Fitting a minibinder to a helical patch on a DUF4936 protein

How do you grip a surface where small alanines, a cysteine and a phenylalanine lie among polar glutamines? Covering nonpolar groups is generally favorable, but covering polar ones takes away their hydrogen bonds to water. That is the problem posed by a largely helical site on our target, a DUF4936 domain-containing protein from Aquitalea.

The target sequence: MSCTVYVYFKIDPASGRQLLPALRQMQAALAVDGIRASLLRRADEAAAAPVQTWMEVYQGVEDVAQFRQQMQQALACFVGVEQMPPRHLECFQPLE

The starting minibinder, 63 residues long: SREVLKKFSEEEREFIERFLENARKVNSSVAIKLARNFLKNYKKVDPELIEEMLEYMKEVLSQ

The predicted pose of the binder on its target:
């Protein structure tokens, strides 16, 4: 059964602008085997807010443990682990 | 060879250099797989050019 994986973090706008290309590149490398990726910002925050909430969304994840490892490796390659603020991961599946 | 870099923009070359620097901390075959996915999905790079770039990356990571 496929899951949707959510990864969210807080980031200042300047750091976000700097990291955005690398995050999109990372997601492009992860969006394989039926996995679809997107990058979102919390809509009810002011655009000029000193800290923004961003969310990575990965749909169609069949093996969450394996995908977590793949994300870790991709983060290291495309972004560098030390460049990211603390990231929080949550997994959800359909309620059927 | 380094000659493949001439087929990419300066901005793209800077990305490739940063990627390779980071990738030294990861298993080389994993890094090459990730690079292949990126080149195919994000840049829509011609398949022959992808393989040429991956060969260059393999050489750099083996040093």
């Amino acid at each position: 059964m496929s899951c949707t994986v959510y990864v969210y973090f807080k980031i200042d706008p300047a750091s976000g602008r700097q990291l955005l290309p690398a995050l999109r590149q990372m997601q492009a490398a992860l969006a394989v085997d039926g996995i679809r990726a997107s990058l979102l910002r919390r809509a009810d925050e002011a655009a000029a807010a000193p800290v923004q909430t961003w969310m990575e969304v990965y749909q169609g994840v069949e093996d969450v443990a394996q995908f977590r490892q793949q994300m870790q490796q991709a983060l290291a390659c495309f972004v560098g682990v030390e460049q990211m603020p603390p990231r929080h991961l949550e997994c959800f599946q359909p309620l059927e | 060879s380094r000659e493949v870099l001439k087929k990419f923009s300066e901005e793209e070359r800077e990305f490739i250099e940063r990627f390779l620097e980071n990738a030294r901390k990861v298993n080389s075959s994993v890094a090459i797989k990730l690079a292949r996915n990126f080149l195919k999905n994000y840049k829509k790079v011609d398949p022959e050019l992808i393989e040429e770039m991956l060969e260059y990356m393999k050489e750099v990571l083996s040093q």

Nothing here is measured; every structure and outcome is a computed prediction.

At the start, the binder's second helix presents F15, F19, N22 and V26, mainly to target C77 and F78. Its third helix runs from V30 and L34, by target Q73, through N37 and F38 to N41 and Y42, by target A28. Each design makes one replacement in the best binder so far, the incumbent, and is compared with it.

Does F19W damage binding? It does; predicted binding suffers. Tryptophan rests against target C77 and F78, as phenylalanine does, but binder N41 loses its hydrogen bond to the backbone of target A31. The larger ring may shift how the whole binder sits.

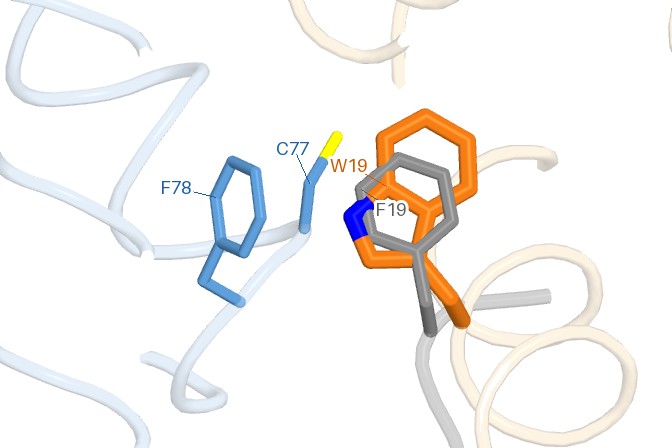
F19W beside target C77 and F78, with the old side chain gray, the new one orange and target residues blue. These views use one predicted model apiece and draw its polar contacts as dashes; a bond that most other predictions lack is treated as absent in the text.

How does F38K fare against the incumbent? It is predicted to fare far worse. Lysine still reaches target Q25 and F78, but puts a charge where a nonpolar ring was, probably a poor match for F78. Binder S28 and S29 gain hydrogen bonds to target Q73, while binder N41 lets go of target A28 and A31.

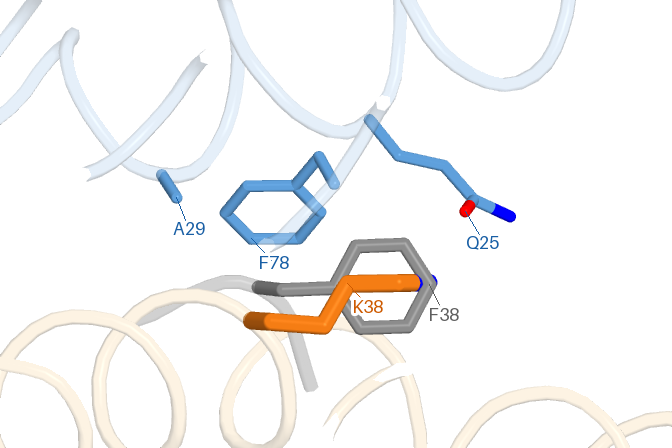
F38K with target Q25, A29 and F78.

Is V30T an improvement or a regression? Neither; its computed binding is on par, so valine stays. Both of these similarly shaped side chains lie against target Q73, and threonine's hydroxyl finds no hydrogen bond partner on the target.

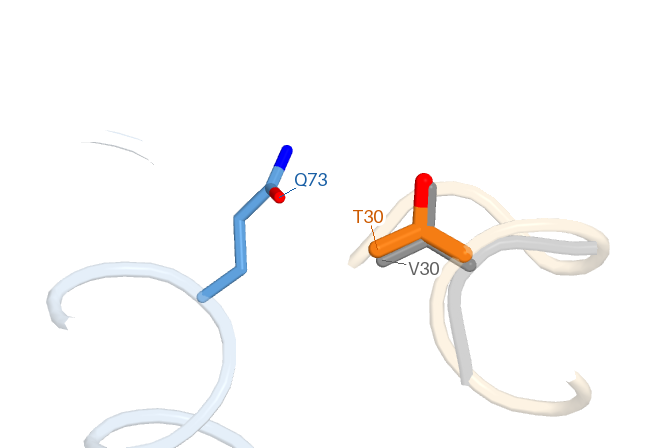
V30T next to target Q73.

N22P: good idea or bad idea? Neither, really. Modelled binding holds steady, and the incumbent stands. Proline still touches target C77 but cannot donate asparagine's hydrogen bond to its backbone. Binder F38 picks up target A28 and A29, while binder F15 and Y42 lose target Q25. The gains and losses may simply cancel.

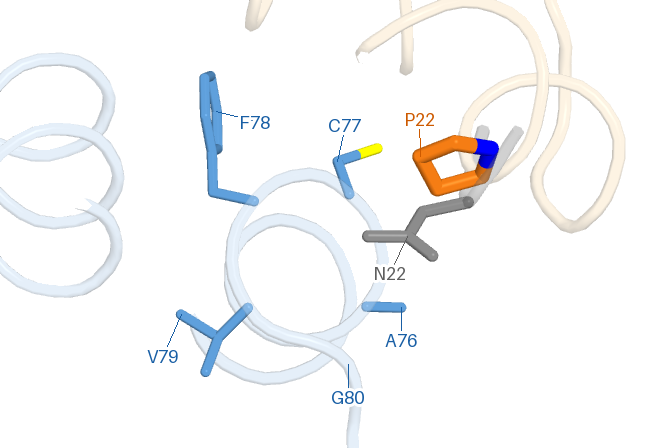
N22P with target A76, C77, F78, V79 and G80.

Does N37G hurt binding? It doesn't; predicted binding improves, and this design becomes the incumbent. Asparagine contacts target A29 and V32 and hydrogen bonds to the A29 backbone, whereas glycine only grazes that area. In exchange, binder K33 forms a salt bridge with target D33, the backbone of binder N27 bonds to target Q73, and binder L34 trades target Q73 for A29. Removing the side chain plausibly lets the third helix settle more comfortably.

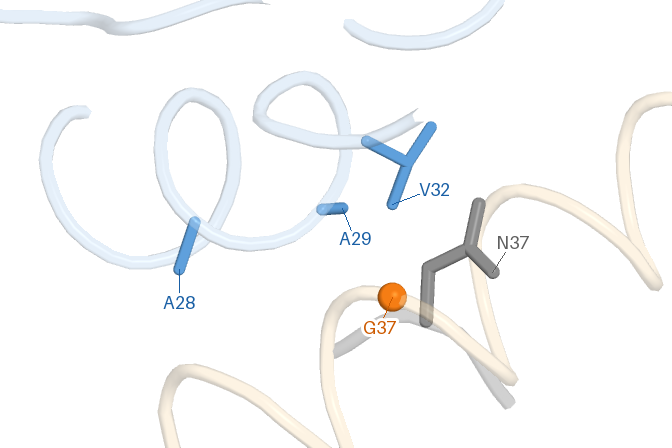
N37G opposite target A28, A29 and V32.

How does N22T compare with the incumbent? It fares better in the prediction and is carried forward with N37G. Threonine gives up the bond to target C77's backbone, but still touches that residue while leaning on and hydrogen bonding to target Q73. Binder R18 now bonds to the C77 backbone instead. Binder V30 also gains target Q70, though binder V26 leaves C77. Threonine's hydroxyl and methyl seem to suit a spot with both polar and nonpolar neighbors.

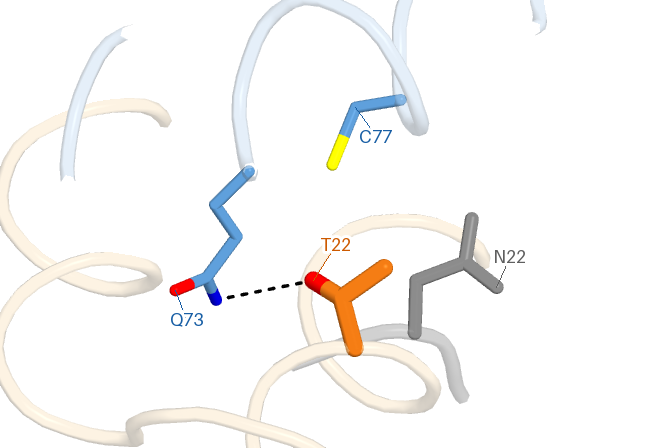
N22T with target Q73 and C77, the old binder laid onto the new pose.

Is Y42F a step forward or back? A large predicted step back. Tyrosine lies against target R24, Q25 and A28, but with phenylalanine the binder cannot be placed reliably. Only a hydroxyl is removed, which may matter beside polar R24 and Q25, yet no modelled hydrogen bond explains the loss.

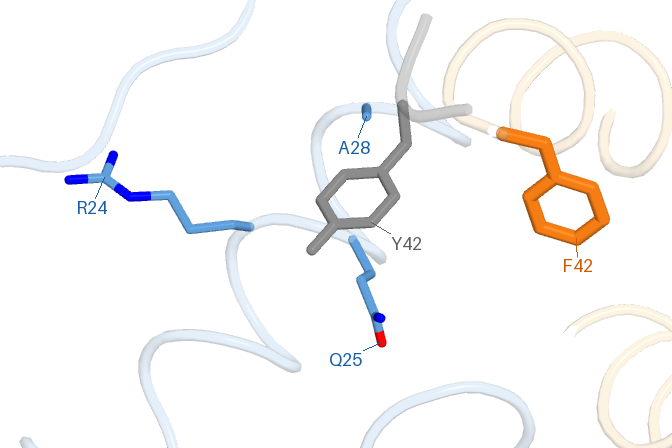
Y42F laid onto the earlier design's pose, with target R24, Q25 and A28.

Is R18K a good idea for binding? A bad one; expected binding drops sharply. Lysine keeps the charge and the hydrogen bond to target C77's backbone. However, binder T22 and N27 lose their bonds to target Q73, and T22 comes off C77. Arginine's longer reach and broad tip may support the spacing those contacts need.

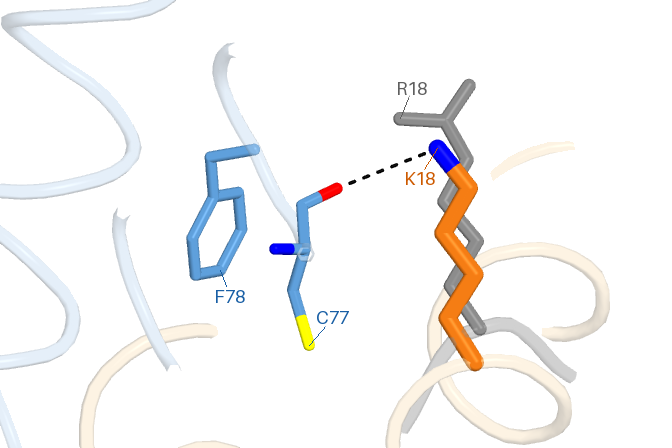
R18K near target C77 and F78.

Does F38M weaken binding? It does, severely, in the prediction. Phenylalanine's contacts with target Q25 and F78 give way to a complex too uncertain to interpret. Since methionine is also nonpolar, greasiness alone seems insufficient here.

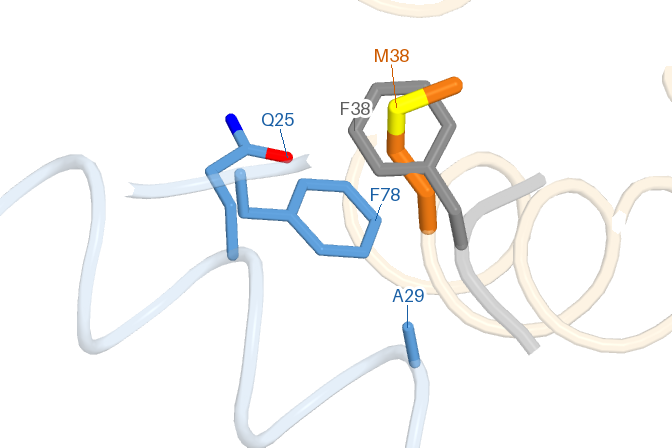
F38M with target Q25, A29 and F78.

How does R18N measure up? It is predicted to fare worse. The short asparagine loses arginine's bond to target C77 and makes no lasting contact of its own. Binder T22 separates from target Q73 and binder F15 from target Q25, although binder F38 gains target A29. As with lysine, removing arginine appears to unsettle T22, one helical turn away.

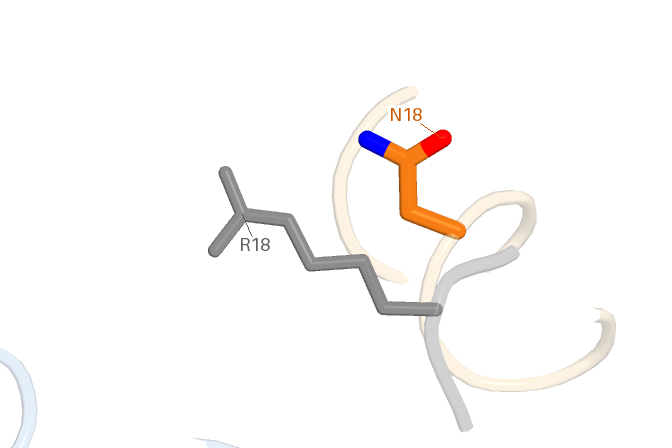
R18N, the old binder laid onto the new pose, with no target residue close enough to draw.

With N37G and N22T in place, is V30T an improvement or a regression? A predicted improvement, and it joins them in the incumbent. Threonine keeps valine's contacts with target Q70 and Q73 and adds a hydrogen bond to target Q69. Binder N27 now touches Q69 too, and binder K33 meets and hydrogen bonds to Q70. This replacement was neutral in the starting binder, so the intervening changes have probably brought a partner within the hydroxyl's reach.

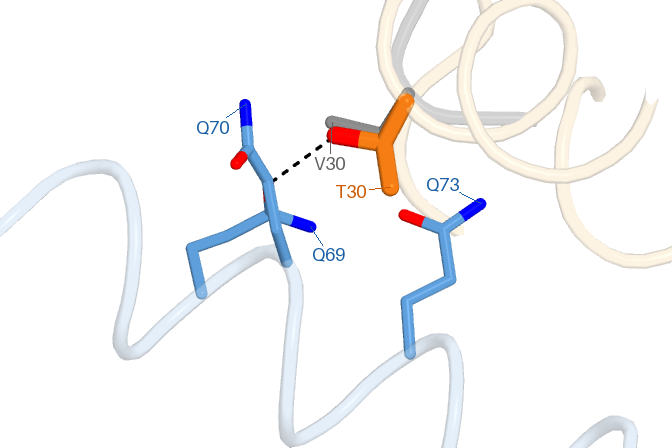
V30T among target Q69, Q70 and Q73.

F19H: good move or bad? Bad; modelled binding falls steeply. Histidine keeps phenylalanine's contacts with target C77 and F78, but binder T22 loses both its side-chain and backbone hydrogen bonds to target Q73. A polar ring is probably a poor cover for this nonpolar patch.

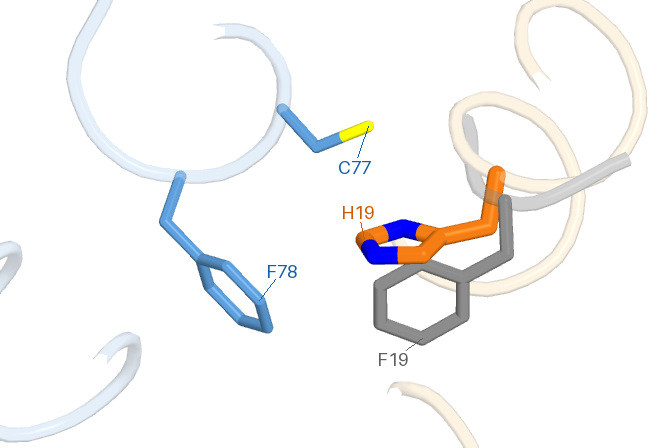
F19H beside target C77 and F78.

Does F38Y damage binding? It doesn't; predicted binding is stable, and the incumbent keeps phenylalanine. Tyrosine loses contact with target Q25 but stays against target F78. Set beside lysine and methionine, this suggests that the aromatic ring is what counts.

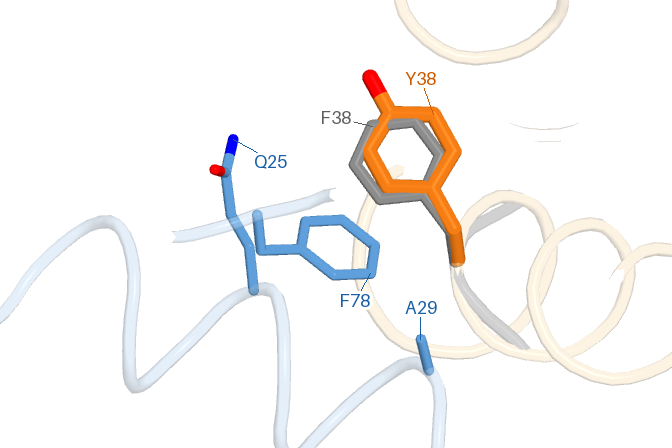
F38Y with target Q25, A29 and F78.

How does F19M fare against the incumbent? Its computed binding is worse. Methionine holds target F78 but not C77. The backbone of binder T22 also loses its bond to target Q73, and binder K33 releases target Q70. A flexible chain apparently covers less of the patch than a flat ring.

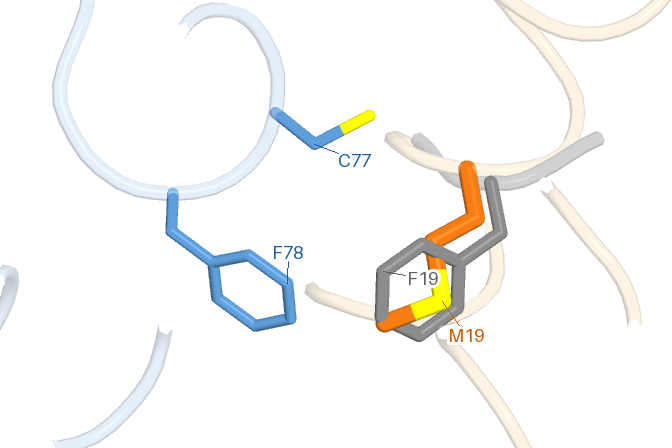
F19M beside target C77 and F78.

Is N27W a gain or a loss? A large predicted loss. In the loop between the binder's second and third helices, tryptophan touches target Q69 as asparagine does. But the backbone bonds from binder positions 27 and 22 to target Q73 disappear, and a new hydrogen bond from binder E11 to target Q25 does not compensate. The bulky ring may displace the loop.

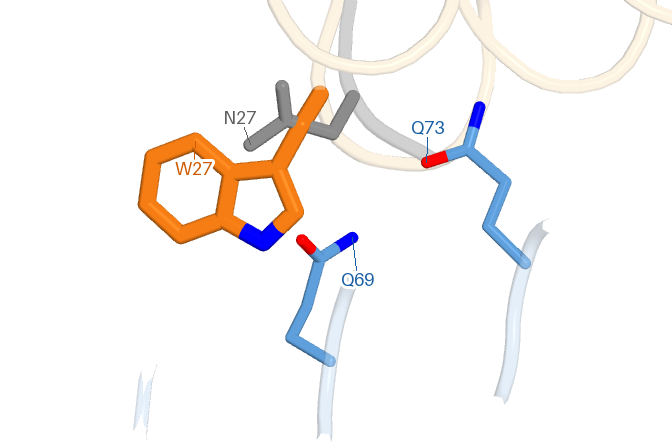
N27W near target Q69 and Q73.

L34W: good idea or bad idea? Bad idea; predicted affinity drops a long way. Leucine fits among target A29, L30, Q73 and A74. Tryptophan leaves L30 and extends to target C77 and F78, while binder F19 loses C77 and binder T22 loses its hydrogen bonds to Q73. It seems to gain its reach by crowding out the second helix.

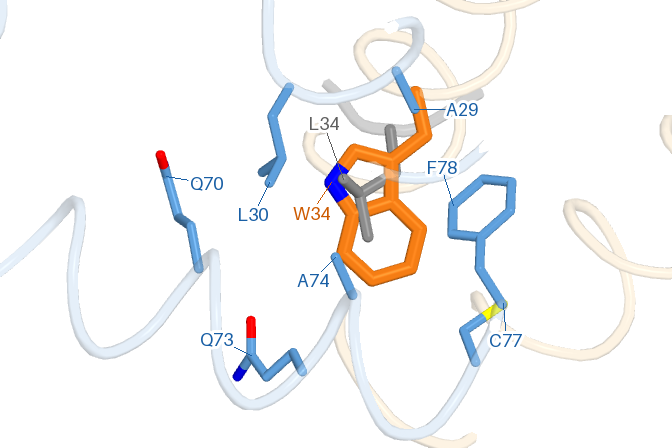
L34W amid target A29, L30, Q70, Q73, A74, C77 and F78.

The best design overall is N22T/V30T/N37G. It is predicted to bind far better than the starting minibinder, and its interface is modelled with confidence.

Its sequence: SREVLKKFSEEEREFIERFLETARKVNSSTAIKLARGFLKNYKKVDPELIEEMLEYMKEVLSQ

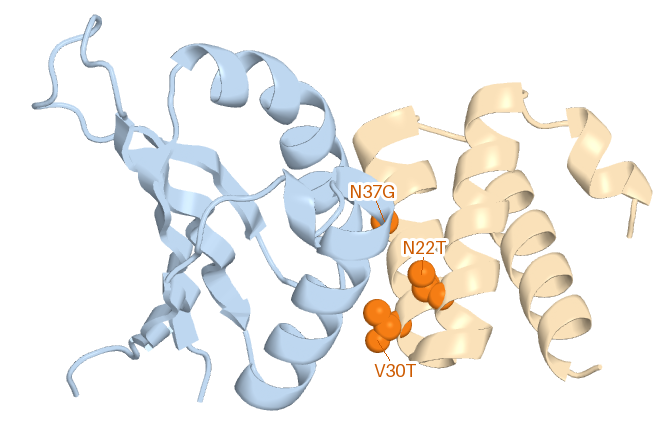
The final complex, target pale blue and binder pale orange, with the side chains changed in N22T/V30T/N37G as orange spheres.

So what does this target want? At the center, the predictions favor closely fitted nonpolar side chains. Binder position 19 does best with phenylalanine against target C77 and F78, position 38 takes phenylalanine or tyrosine against F78, and position 34 prefers leucine to tryptophan. Binder Y42 is favored with its hydroxyl intact beside target R24, Q25 and A28. Binder F15, V26 and N41 also make contact, but their importance is untested.

Around that center, the predictions favor well-placed polar groups on the binder: arginine at 18 for target C77's backbone, threonines at 22 and 30 for target Q73 and Q69, and asparagine at 27, whose backbone meets Q73. Glycine at 37 is preferred to asparagine and comes with a salt bridge from binder K33 to target D33.

The predictions argue against tryptophan at binder positions 19, 27 and 34, histidine or methionine at 19, and losing the ring at 38. Even mild-looking replacements such as R18K and Y42F carry a large predicted cost. Finally, they favor protecting the hydrogen bonds to target Q73, whose loss repeatedly accompanies weaker modelled binding.